# Side-chain swaps in a nanobody against an SRP54 helical bundle

A helical surface that mixes exposed leucines with glutamates and arginines poses a chemical problem: a binder must cover the nonpolar groups without stranding the charges beside them. Here that surface belonged to a signal recognition particle SRP54 helical bundle domain-containing protein from unclassified Bacillota.

Target sequence: MGLFEDMERLKLRFLTAFEGLARRGVISEDDLTEIIDLVDRLDELSEEEIREKLGRFIPGDTDAHPA

Starting nanobody (VHH): QVQLVESGGGLVQAGGSLRLSCAASGNISRVNLTGWYRQTPGSQRELVATIIQYRRRPAGNTNYVDSVKGRFTISGDNAKNTVYLQMSSLKPEDTAVYYCNLVRVDEDTGEEYDYWGQGTQVTVSS

Modelled complex:
Amino acid sequence: MGLFEDMERLKLRFLTAFEGLARRGVISEDDLTEIIDLVDRLDELSEEEIREKLGRFIPGDTDAHPA
Amino acid sequence: QVQLVESGGGLVQAGGSLRLSCAASGNISRVNLTGWYRQTPGSQRELVATIIQYRRRPAGNTNYVDSVKGRFTISGDNAKNTVYLQMSSLKPEDTAVYYCNLVRVDEDTGEEYDYWGQGTQVTVSS
Repeated sequence: MGLFEDMERLKLRFLTAFEGLARRGVISEDDLTEIIDLVDRLDELSEEEIREKLGRFIPGDTDAHPA
Repeated sequence: QVQLVESGGGLVQAGGSLRLSCAASGNISRVNLTGWYRQTPGSQRELVATIIQYRRRPAGNTNYVDSVKGRFTISGDNAKNTVYLQMSSLKPEDTAVYYCNLVRVDEDTGEEYDYWGQGTQVTVSS
């Protein structure tokens, strides 16, 4: 049950984080809706597309900054 | 702190239908991952279907293992804190104890919490 379950748990972590940001007003409700719609389509997106579309919402999730 | 109660299991003829329910109570998060698993004696518990529910949306993101696609449907009712598994075209191979699992992540600590129900028996006779 490795990859299927791991992916669902990853989605859960991601959505929990962004739901919290929206509740605290860091992102808008429209931003959250966009994020939810993107998560619903993860199976259809490449890793590069995921990073490009979601990178502006994920602090520190870019390759542009060395540790 | 979250309790899960499964119901709806029973004995049914092959080709028949059953609806399982998983009612959750306690400190339920704004986003939850609920899964149905099943287990036969001597085997590991296996995932059947998942739903990610958002408290602000009536529908959730669903996924299924290949062996149940087109026959089983997972759905949620946020008002009742309940997740359903509608099982149709049942086969003897679907005989198992079915378990509900709820996973939540603490927003502040990042810790994952897993909660399990006690299971409900589904028996499909040929």

All structures and outcomes below were computed, and none was measured experimentally. Each step altered the current lead, initially the starting nanobody, and was compared with it. Numbering is sequential along each chain, and residues belong to the binder unless assigned to the target.

## 1. N32S and L33D

N32S with L33D, both in CDR1, gave a poorer predicted binder. L33 had rested against target E8, R9 and L12. Aspartate still reached target L12 but put a negative charge beside target E8, a likely source of repulsion. Position 32 remained marginal.

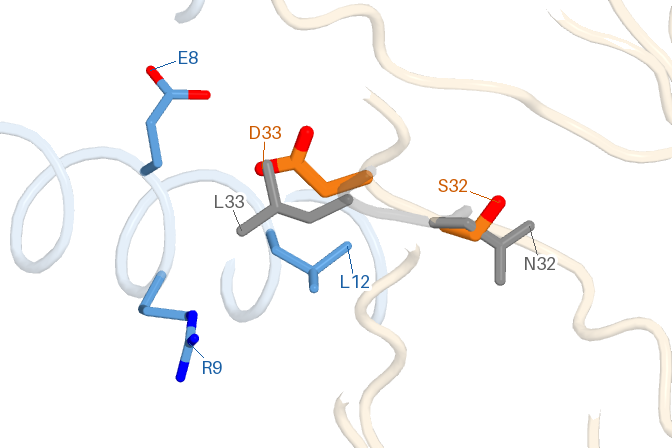
L33D and N32S near target E8, R9 and L12, with old side chains gray, new ones orange and target residues blue. Here and below, any dashes link polar atoms that lie close in one sampled model; the description keeps to bonds found in a majority of the models.

## 2. V31Y, N32I, T50N and E107S

The combination of V31Y, N32I, T50N and E107S ranked lower. Y31 lacked valine's contacts with target L12 and T16, and N50 lost the hydrogen bond to target E8. S107 replaced salt bridges to target R23 and R24 with a hydrogen bond to the former. Any of these losses could have contributed.

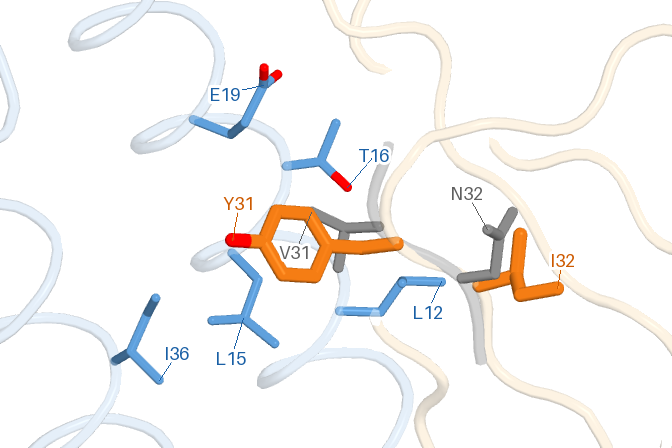
V31Y and N32I with target L12, L15, T16, E19 and I36.

## 3. I52W and V105R

I52W with V105R was predicted to be tolerated, leaving the current lead in place. In CDR2, tryptophan added contact with target L12 and a hydrogen bond to target E8. In CDR3, arginine brought positive charge near target R13, so opposing effects may have cancelled.

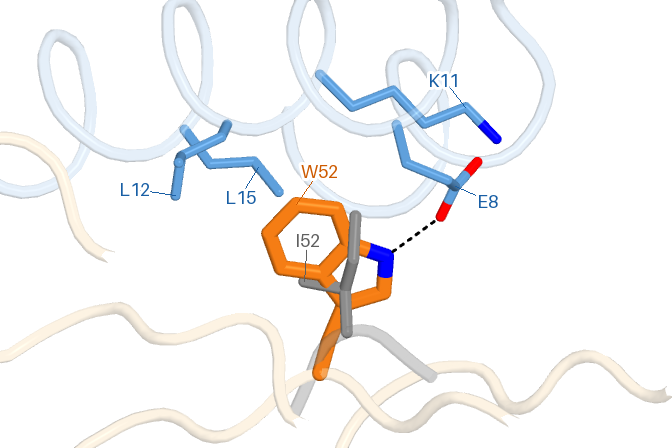
I52W with target E8, K11, L12 and L15.

## 4. V105H

V105H ranked about level and was not kept. Histidine lay against target L12, R13 and T16 as valine had, suggesting room for a larger side chain.

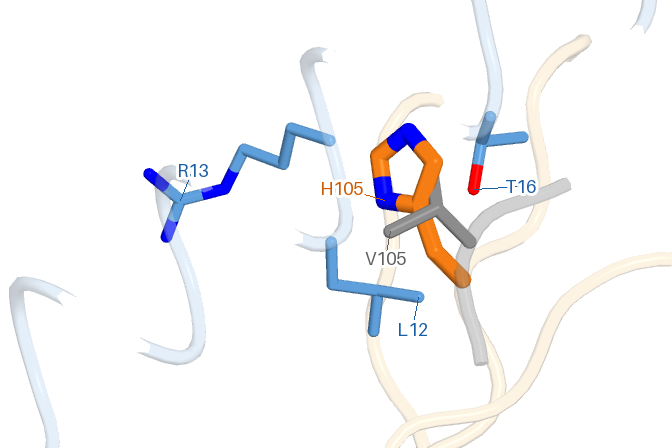
V105H beside target L12, R13 and T16.

## 5. N32Q, Y54N, V103I and E112D

Together, N32Q, Y54N, V103I and E112D made little predicted difference and were set aside. In CDR3, I103 preserved packing with target R9 and L12, and D112 preserved salt bridges to target R9 and R13. N54 largely withdrew from target L15 and I36, perhaps offset by new salt bridges from R55 to target E19 and E29.

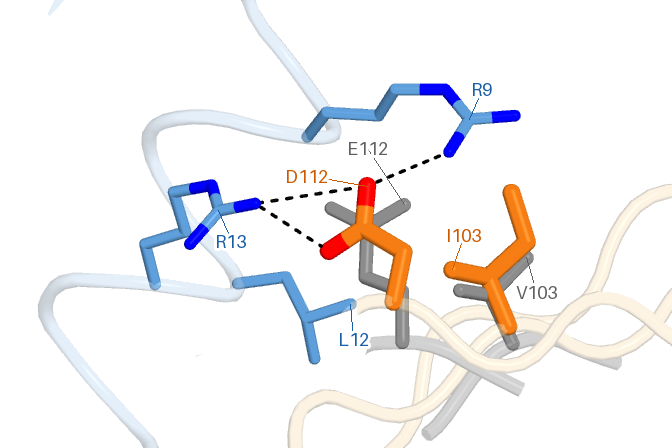
E112D and V103I with target R9, L12 and R13.

## 6. N32A and I52F

N32A with I52F was predicted to be advantageous, and this design became the current lead. Isoleucine had touched target K11 and L15, and phenylalanine extended that coverage to target E8 and L12. A32 only grazed the target, making the broader nonpolar ring a plausible cause, although neither swap was tested alone.

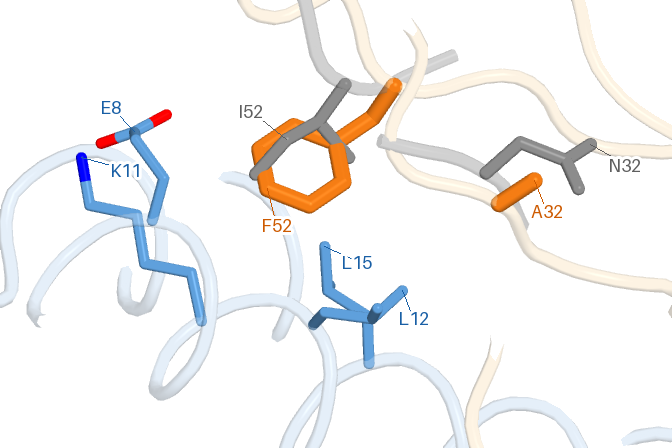
I52F and N32A with target E8, K11, L12 and L15.

## 7. R57Y

The CDR2 swap R57Y was neutral by the score and was not adopted. Arginine had formed a salt bridge with target E29 and lain along target L32, T33 and I36. Tyrosine hydrogen-bonded to target E29 and still met target L32, which apparently sufficed.

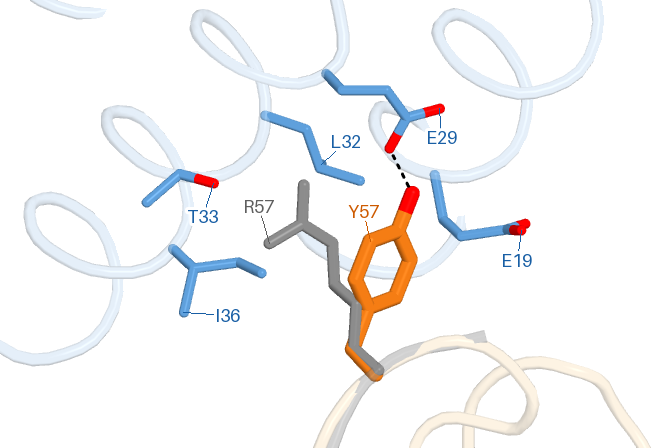
R57Y among target E19, E29, L32, T33 and I36.

## 8. N101S

N101S, in CDR3, left the ranking essentially unchanged, and the current lead stood. Asparagine had only brushed target R9, and serine made no lasting contact, so there was probably little to lose.

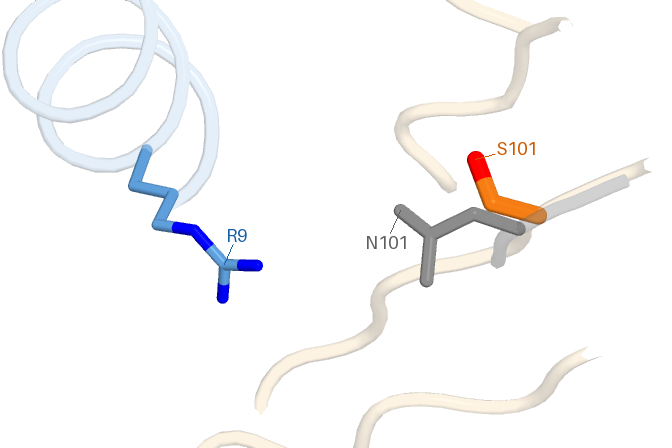
N101S near target R9.

## 9. R30K, T50S, R57G and G110P

Combining R30K, T50S, R57G and G110P was expected to reduce affinity. K30 lost the salt bridge to target E19, and G57 gave up all of arginine's contacts. S50 stayed peripheral, while P110 kept the backbone hydrogen bond to target R13. The lost arginine contacts offered the simplest explanation, though no swap was isolated.

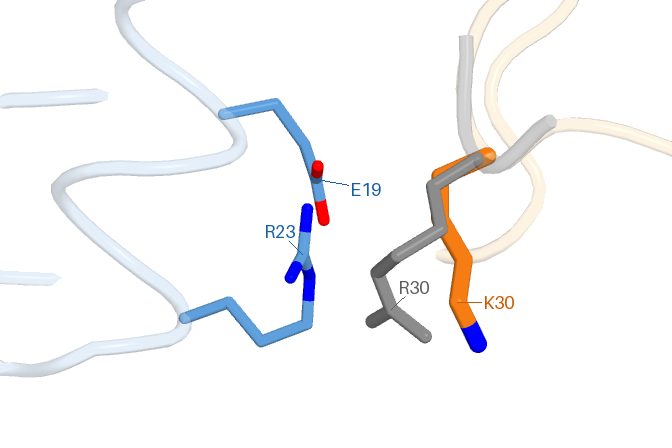
R30K with target E19 and R23.

## 10. L33F and G110P

L33F with G110P was predicted to be severely damaging. No reliable binding geometry emerged, so new contacts could not be read. Because P110 had been compatible with a bound model in step 9, suspicion fell on the bulky ring at position 33.

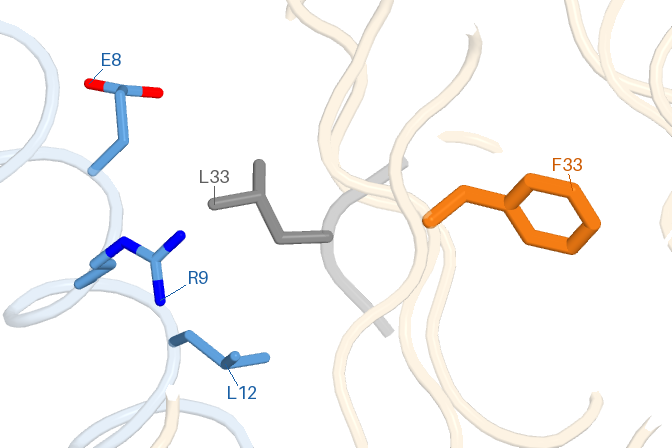
L33F overlaid on the earlier design's pose, with target E8, R9 and L12.

## 11. Y54I

Y54I, in CDR2, was superior by the score and was carried forward. Both side chains lay against target I36, so the direct contact did not explain the gain. New salt bridges from R56 to target E19 and E29, and a hydrogen bond from N61 to target D40, suggested that the loop had settled differently.

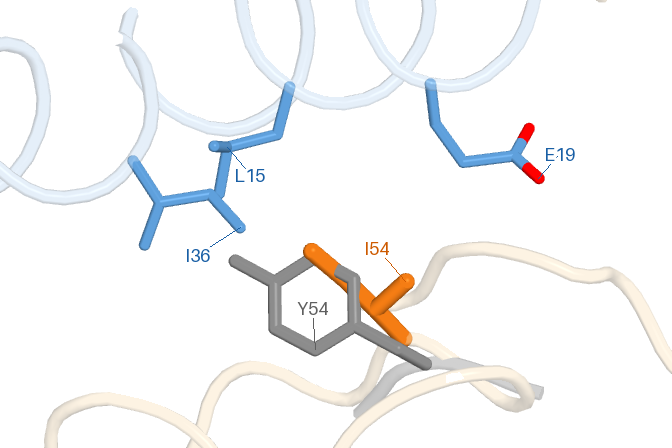
Y54I with target L15, E19 and I36.

## 12. S29G, T34V, R104K and D114S

The set S29G, T34V, R104K and D114S ranked higher and became the current lead. Positions 29 and 34 had no stable target contact, position 104 stayed marginal, and S114 lost a salt bridge to target R9. The benefit may have been indirect, since T50 regained its hydrogen bond to target E8 and I54 reached target L15.

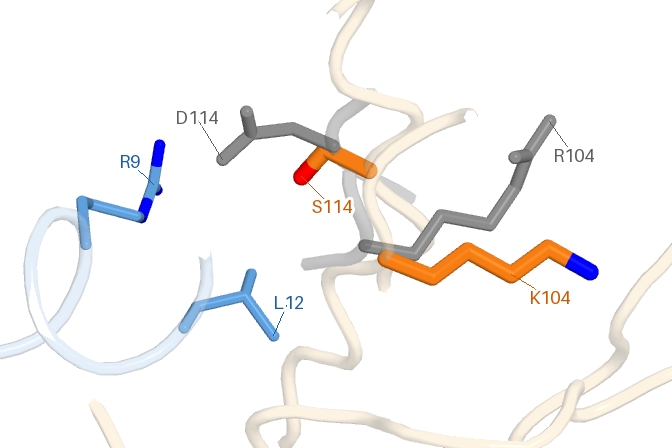
R104K and D114S with target R9 and L12.

## 13. R30M and R57L

R30M with R57L was inferior by the score. Both nonpolar replacements retained some packing, but M30 lost the salt bridge to target E19, and L57 lost the polar bonds to target E29 and T33. Packing alone seemed a poor substitute near these acids.

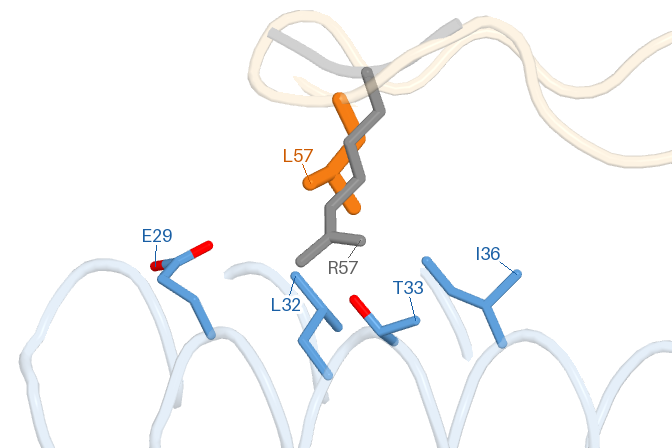
R57L with target E29, L32, T33 and I36.

## 14. L33Y

L33Y alone produced a far poorer predicted binder. Tyrosine met target E8, R9 and L12 just as leucine had, so the contacts did not account for the drop. As with phenylalanine in step 10, a large, rigid ring may have fitted this space badly.

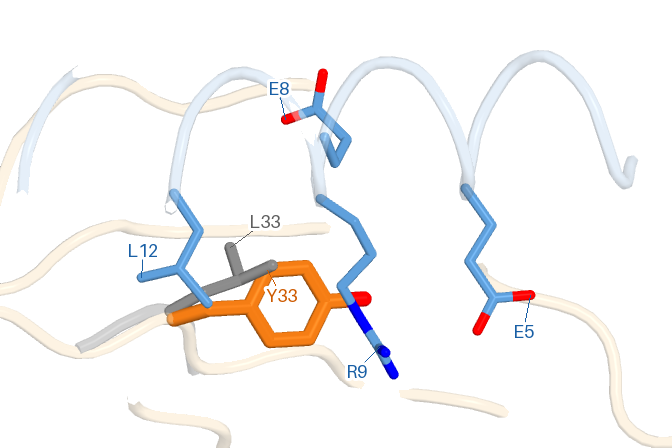
L33Y with target E5, E8, R9 and L12.

## 15. R30D and I54F

R30D with I54F was predicted to be tolerated but was not retained. Reversing the charge at position 30 moved its salt bridge from target E19 to target R23, so either charge had both an attractive and a repulsive neighbor. F54 kept contact with target I36 but not target L15.

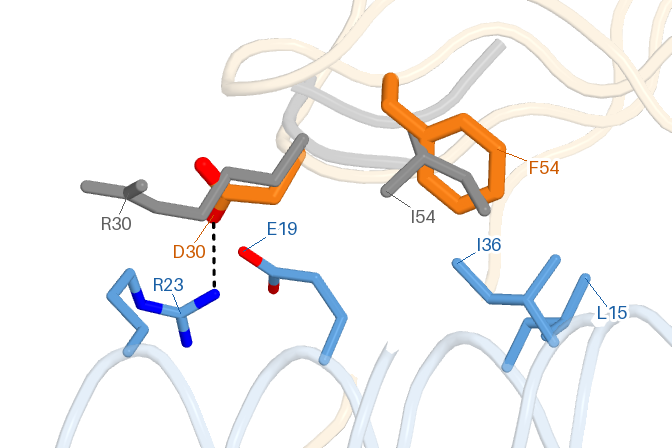
R30D and I54F with target L15, E19, R23 and I36.

## 16. G110Y

Lower affinity was expected from the CDR3 swap G110Y. Tyrosine kept the backbone hydrogen bond to target R13 and added contact with target A17, but R30 lost its salt bridge to target E19. Glycine may have allowed a loop shape that other residues strain.

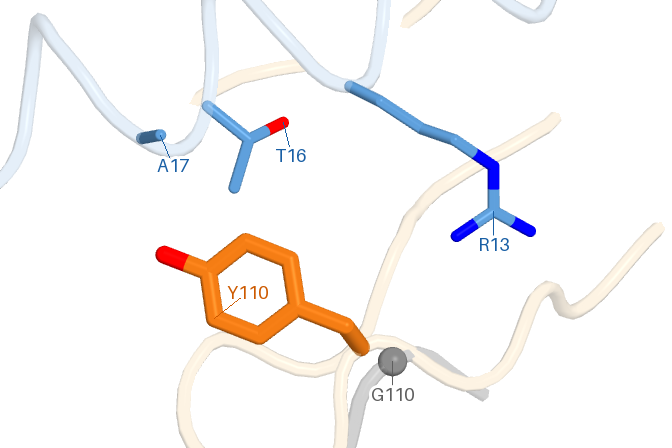
G110Y with target R13, T16 and A17.

## 17. L33P and T50I

L33P with T50I ranked far lower. The complex could not be modelled with confidence. Proline may have distorted the backbone where leucine had met the target, and isoleucine lacked the hydroxyl through which T50 had bonded to target E8.

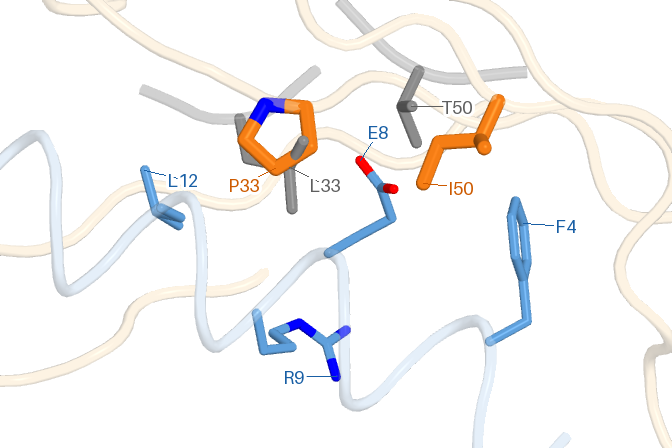
L33P and T50I with target F4, E8, R9 and L12.

## 18. R57N and E107N

R57N with E107N was expected to reduce affinity sharply. N57 retained only contact with target I36, and N107 exchanged its salt bridge to target R23 for contact with target T16. Removing charge pairs from CDR2 and CDR3 together probably drove the decline.

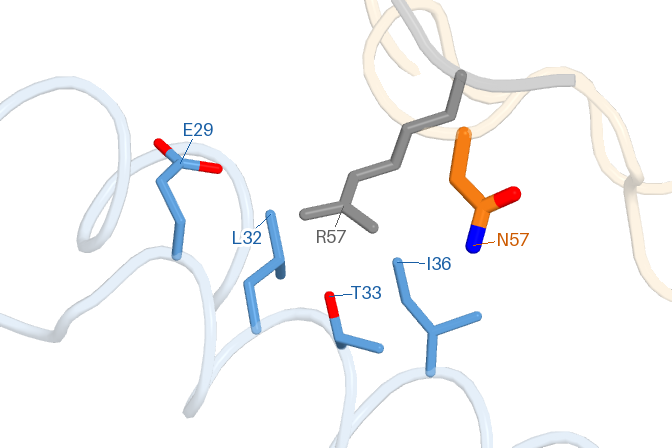
R57N with target E29, L32, T33 and I36.

## 19. F52Y

F52Y was predicted to be highly damaging. The ring still covered target K11, L12 and L15, and tyrosine added hydrogen bonds to the side chain and backbone of target E8. However, Y37, T50 and V65 lost packing against target E5, E8 and F4, respectively. Accommodating the hydroxyl may have displaced this neighboring patch.

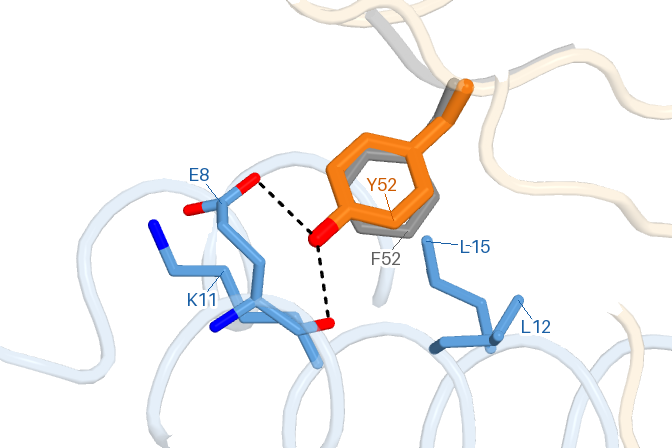
F52Y with target E8, K11, L12 and L15.

## What the predictions favor

The best design came from step 12 and ranked far above the start. It carried S29G, N32A, T34V, I52F, Y54I, R104K and D114S, and its interface was modelled with confidence.

Final sequence: QVQLVESGGGLVQAGGSLRLSCAASGNIGRVALVGWYRQTPGSQRELVATIFQIRRRPAGNTNYVDSVKGRFTISGDNAKNTVYLQMSSLKPEDTAVYYCNLVKVDEDTGEEYSYWGQGTQVTVSS

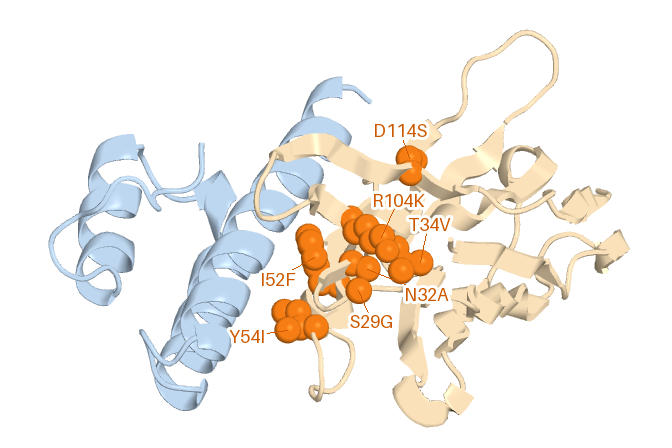
The final complex, with the target pale blue, the binder pale orange and side chains that differ from the start as orange spheres.

The predictions favored a closely fitted nonpolar center, with L33, F52 and I54 covering target L12, L15 and I36 alongside V31, V103 and V105. Around it they favored matched polar partners: R57 for target E29, E107 for target R23, an acid at 112 for target R9 and R13, and T50 for target E8. Framework residues Y37, L47, N63 and V65 covered target F4 and E5 but were never varied.

Position 105 accepted larger side chains, position 30 appeared to accept either charge, and position 57 accepted a tyrosine that still bonded to target E29. The predictions argued against aromatic, acidic or proline residues at 33, tyrosine in place of F52 or G110, and stripping several peripheral salt bridges at once. An added contact or hydrogen bond was not enough when the surrounding fit suffered.